An exposed β-strand poses a double chemical problem: its backbone offers hydrogen bonds with strict geometry, while its side chains present a mixture of nonpolar and charged groups. A binder must accommodate both at this site on an SH3b domain-containing protein from the SAR116 cluster.

Target sequence: MPISTATAQEAKLSVRGSGHPIPRFVTIKFEKANLRAGPGSEYPVLWQYRRLGLPVLVDAEFGVWRKVVDHEGTSGWMRGSLLGLKRNAFVTKGVIKIRAQDNQEARVIAVAERGALLDLETCPKQWCRVAHGDITGWVPRHSIWGIMDGEVIN

The starting design is an 87-residue minibinder: MRRYRVGNQIVEEFRLPGGITLIIIWSPGDRDESPPLSPEALEASLEILREGENRDPDEALEYLADRLSARQLRELLEEFRRELARR

Structure prediction before any mutation:
Amino acid sequence: MPISTATAQEAKLSVRGSGHPIPRFVTIKFEKANLRAGPGSEYPVLWQYRRLGLPVLVDAEFGVWRKVVDHEGTSGWMRGSLLGLKRNAFVTKGVIKIRAQDNQEARVIAVAERGALLDLETCPKQWCRVAHGDITGWVPRHSIWGIMDGEVIN
Amino acid sequence: MRRYRVGNQIVEEFRLPGGITLIIIWSPGDRDESPPLSPEALEASLEILREGENRDPDEALEYLADRLSARQLRELLEEFRRELARR
Repeated sequence: MPISTATAQEAKLSVRGSGHPIPRFVTIKFEKANLRAGPGSEYPVLWQYRRLGLPVLVDAEFGVWRKVVDHEGTSGWMRGSLLGLKRNAFVTKGVIKIRAQDNQEARVIAVAERGALLDLETCPKQWCRVAHGDITGWVPRHSIWGIMDGEVIN
Repeated sequence: MRRYRVGNQIVEEFRLPGGITLIIIWSPGDRDESPPLSPEALEASLEILREGENRDPDEALEYLADRLSARQLRELLEEFRRELARR
């Protein structure tokens, strides 16, 4: 059984790194954010994200640089100052139903279209509580990008 | 209907008479390429809402949300709102 990467990396990182677990979800803090081929300003820009609040998965660090993976599987390096610890849920396909309670029979109170970002509040089990403005409700954990398999957010 | 921004996203609240309530959250800049509803599909969808209004509006909306894109839902709810205003 593999050891949790976050736990092992946290122990090593307490000596040198950011102190945060790897892997981890973070969010892009700016409306434009470059993704580079390597951990440095000398590496070419591969892509520019144009979505404030987009969740990306950090799976490596080098100095102030973070290796990230997005919802489409694209990876590269971003300066850590472009990223924040806020947790968001991103709708990648279809239209997701946001329900009043954490079960399939609960009333649908809203739908979120592909490309929508929601605040990710808790994911205690198979459902995550999400919010946007005055709207708060529940979605299945597998319906969103922004939460790791097995991750618990209370 | 209310429409407003939260951050860079749009919230459209359809809170119609007869217990029809749906909120749609979407991001401008993402293009919805779904075709508009044909007149026949629009009329069939309206009939589902009319029947649901008298019986179970939440069930009708859930049925339609499983089958229609957000653009199509928006179109349908705008037309139903106009229909209700004419009653």

All structures and outcomes here are computed rather than measured, with each effect drawn from a comparison of modelled interfaces.

The binder's third strand pairs with the target's backbone at V111 and E113. Its first two strands reach target H132, and its second helix faces target K97, R99 and R107. Each design is made from, and compared with, the best one so far, called the reference.

I23L alters a third-strand residue that packs against target A110 and I135 and shares a backbone hydrogen bond with V111. Against the starting design, it likely loses on binding. No reliable placement of the binder emerges, so contacts cannot explain the loss, although β-branched isoleucine generally suits strands better than leucine.

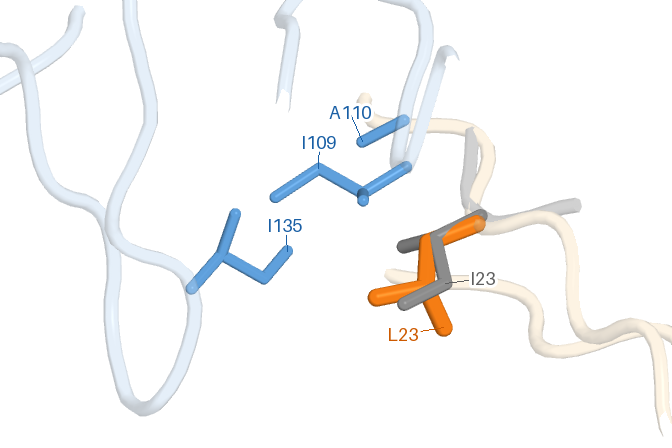
I23L is shown near target I109, A110 and I135, with the old side chain gray, the new one orange and target residues blue. Here and below, any dashes link polar atoms that lie close in one sampled model; the text goes by what most predictions agree on, which may be fewer bonds.

A65I enlarges a second-helix residue that only grazes target V111. It is predicted to enhance affinity greatly and is carried forward. I65 rests against target K97 and V111, probably filling a space beside the valine and the lysine's hydrocarbon stem.

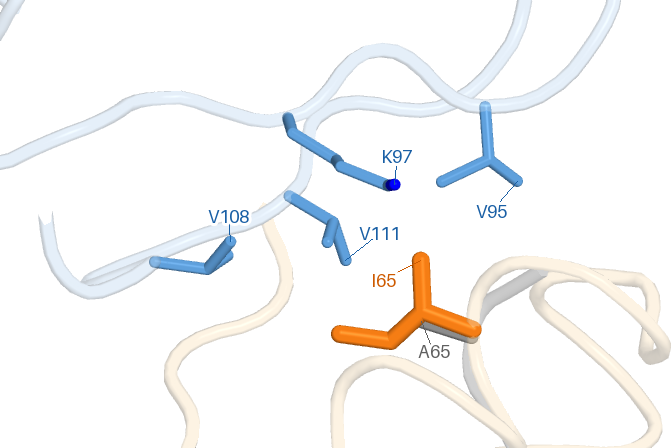
A65I is shown with target V95, K97, V108 and V111.

S27A removes a loop hydroxyl that hydrogen-bonds to target R51. The binder appears to bind about as tightly in the model, and the reference stands. Alanine makes only faint contact with target R51 and G115, suggesting that the hydrogen bond contributes little.

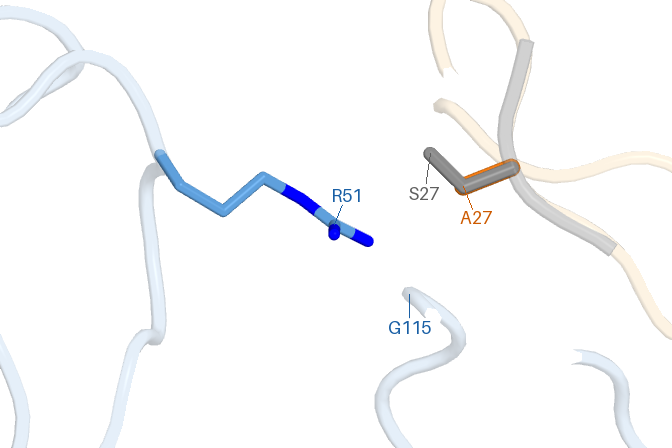
S27A is shown with target R51 and G115.

Q9R+W26Y changes two strands. Binder Q9 hydrogen-bonds to target R51, H132 and the L117 backbone, while W26 lies against target E113. The predicted change in binding is a large decrease. Y26 retains its contact, but R9 trades glutamine's hydrogen bonds for one to the G115 backbone and a salt bridge to E113, which loses its pairing with binder R74. R9 also approaches target R51. Repulsion and the disrupted network may be responsible, though neither mutation is isolated.

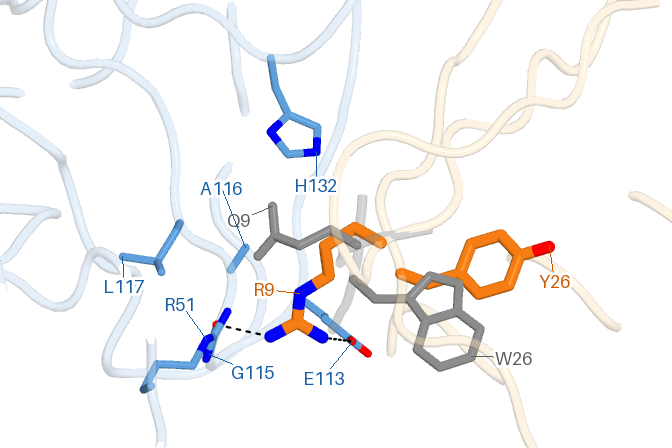
Q9R+W26Y is shown with target R51, E113, G115, L117 and H132.

I65W replaces the helical isoleucine lying against target K97 and V111. Against the reference, it likely loses heavily on binding. The modelled complex is too uncertain to supply contacts. Since isoleucine outperforms both alanine and tryptophan, the space plausibly suits a side chain of intermediate size.

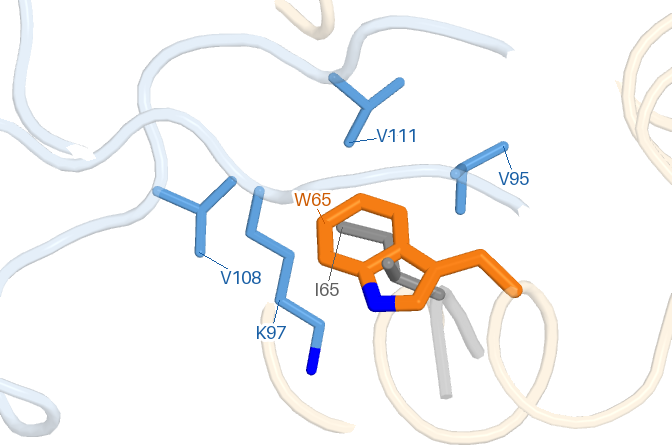
I65W is shown with target V95, K97, V108 and V111.

D58Q neutralizes a second-helix residue in contact with target R107. It is predicted to reduce affinity. Q58 scarcely reaches target R107 and V108, and binder E62 stops packing against K97. A negative charge probably suits this basic patch better than an amide.

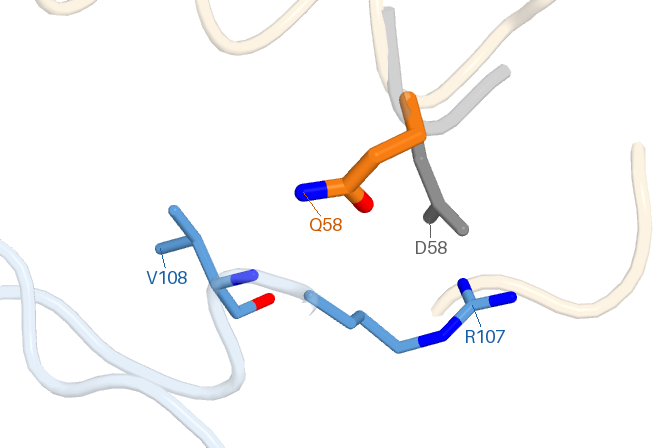
D58Q is shown with target R107 and V108.

D30S shortens a loop residue that, in the reference, forms a salt bridge with target R114 and touches G115. The binder appears to bind more tightly in the model, and this design becomes the reference. S30 only brushes target E113 and R114, but binder S27 gains a backbone hydrogen bond to E113 and binder V11 meets target I135. The salt bridge from binder R74 to E113 disappears. The benefit may thus come from a resettling of the interface.

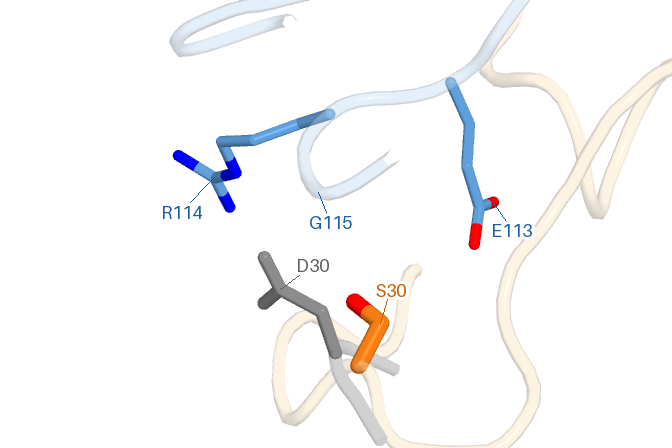
D30S is shown with target E113, R114 and G115.

I25Y+W26R alters the third strand, where I25 nestles among target A112, L118, H132 and I135, and W26 touches E113. The computed effect is a large decrease in binding. Y25 keeps the backbone pairing, reaches target I98 and hydrogen-bonds to the H132 backbone, but leaves L118 and I135. R26 still touches E113, while binder I23 loses its backbone bond to target I109. Tyrosine may distort the pairing, although arginine could share the blame.

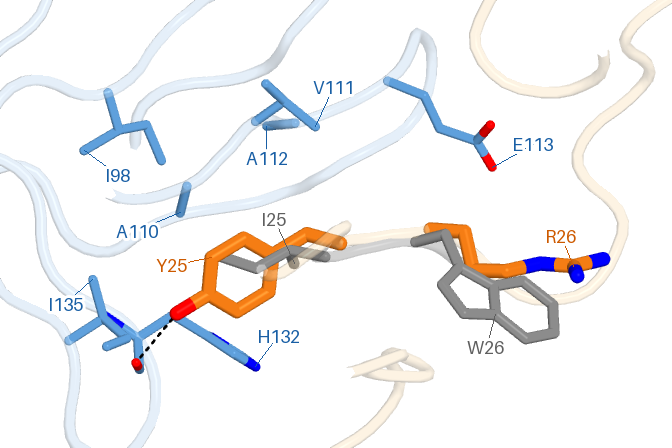
I25Y+W26R is shown with target I98, A112, E113, H132 and I135.

L68F places a ring at a loop position that skims target V95. It likely ties on binding and is not retained. F68 remains just as peripheral, which may explain the tie despite some shifted contacts along the binder's strands.

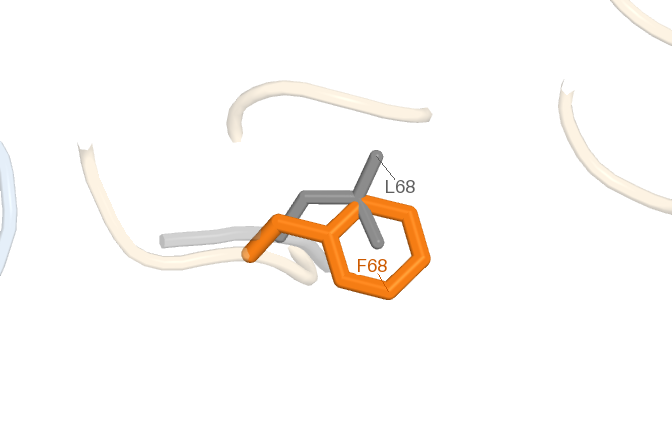
L68F is shown with no target residue near enough to draw.

V6K+A70E introduces two charges. V6, in the first strand, contacts target H132 and G133, while A70, in the third helix, contacts target E113. The pair is predicted to reduce affinity sharply. The contacts persist, but E70 puts a carboxylate beside that of E113. Either this repulsion or the cost of partly burying lysine could account for the loss.

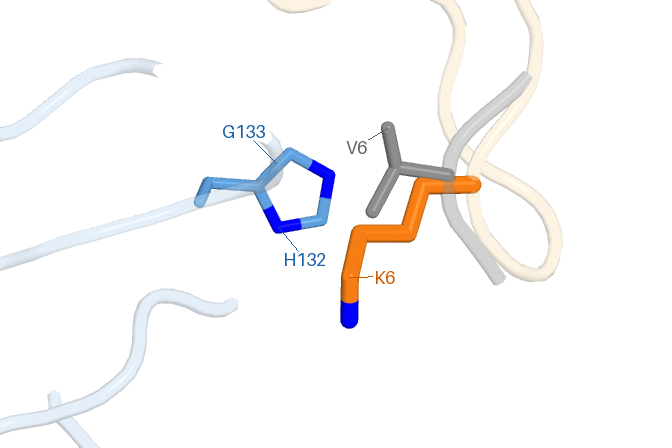
V6K is shown with target H132 and G133.

V6S+S30A changes the same valine, along with the loop serine at the fringe of target E113 and R114. The modelled binder appears to bind much less tightly. S6 hydrogen-bonds to H132 but leaves G133, binder V11 loses target I135, and A30 stays marginal. Both designs that replace V6 fare poorly, hinting at a nonpolar preference, but each carries a second mutation.

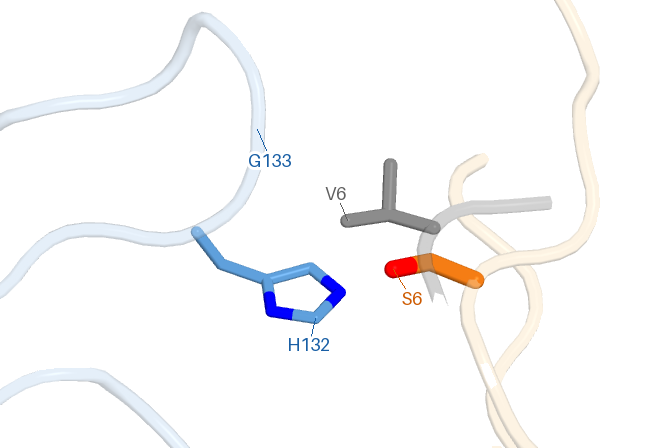
V6S is shown with target H132 and G133.

Q9N shortens the second-strand amide that links target R51, H132 and the L117 backbone. The expected change in binding is a decrease. N9 keeps the latter two hydrogen bonds but loses R51, and neighbouring contacts rearrange. Glutamine's extra methylene probably lets it reach all its partners.

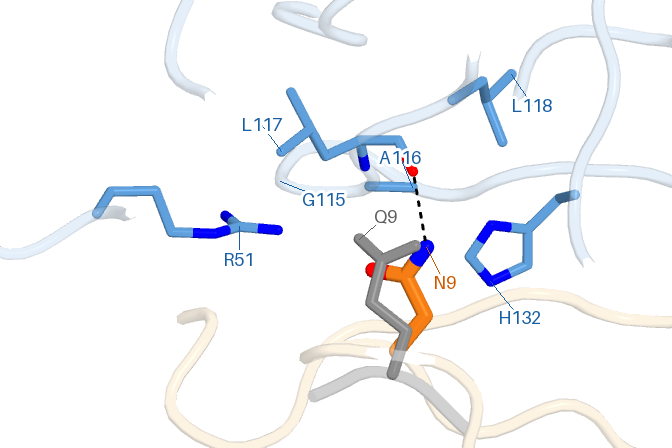
Q9N is shown with target R51, A116, L117 and H132.

V11L+S27A changes a second-strand valine touching target I135 and the serine whose backbone bonds to target E113. Against the reference, it likely wins on binding, and both mutations are kept. L11 now lies against target H132, A27 preserves the backbone bond and packs against G115, and binder P28 meets R51. The earlier tie for S27A points toward leucine as the cause, but that comparison lacked D30S, so the credit remains uncertain.

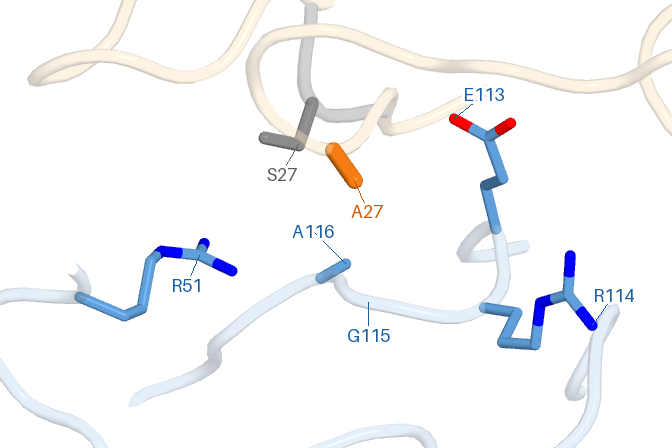
S27A is shown with target R51, E113 and G115.

T21I makes a third-strand residue nonpolar where it hardly contacts target V108 and I109. It is predicted to leave affinity about the same, and the reference stands. I21 is no more engaged than threonine, so its added hydrocarbon presumably buries little target surface.

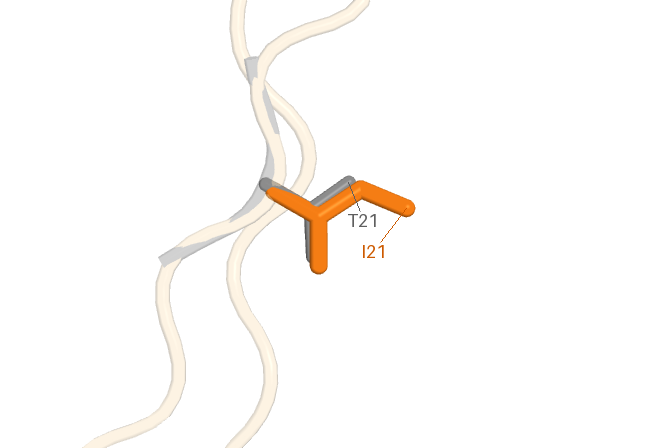
T21I is shown with no target residue near enough to draw.

L22E puts a charge on the adjacent residue, which rests against target A110. In the model, the binder appears to bind less tightly. E22 makes only glancing contact with target V108 through V111, suggesting that a carboxylate cannot replace leucine's nonpolar packing.

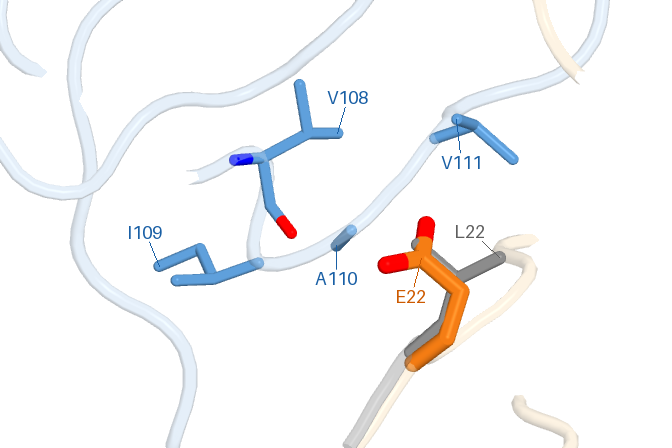
L22E is shown with target V108, I109, A110 and V111.

The best design overall, predicted to bind far better than the start, is V11L+S27A+D30S+A65I: MRRYRVGNQILEEFRLPGGITLIIIWAPGSRDESPPLSPEALEASLEILREGENRDPDEALEYLIDRLSARQLRELLEEFRRELARR

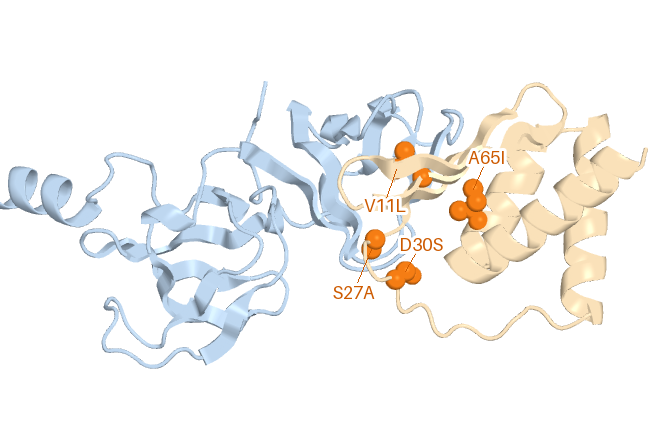
The final complex is shown with the target pale blue, the binder pale orange and side chains that differ from the start as orange spheres.

The predictions favor a binder whose third strand pairs with target I109, V111 and E113, with isoleucines at binder positions 23 and 25 and nonpolar support from L22 and probably V6 and L11. Position 65 suits a medium-sized aliphatic side chain. Glutamine at position 9 spans the polar groups around target R51 and H132, while the binder's acidic D58, E62 and D66 complement target K97, R99 and R107. Small, uncharged residues suit loop positions 27 and 30, and positions 21 and 68 respond little to the changes tried. The predictions argue against leucine at 23, a charge in place of L22, a shorter amide at 9, a neutral amide at 58 and a bulky ring at 65. Less certainly, because the evidence comes from paired mutations, they also disfavor a ring at 25, polar residues at 6, and new like charges beside target R51 or E113.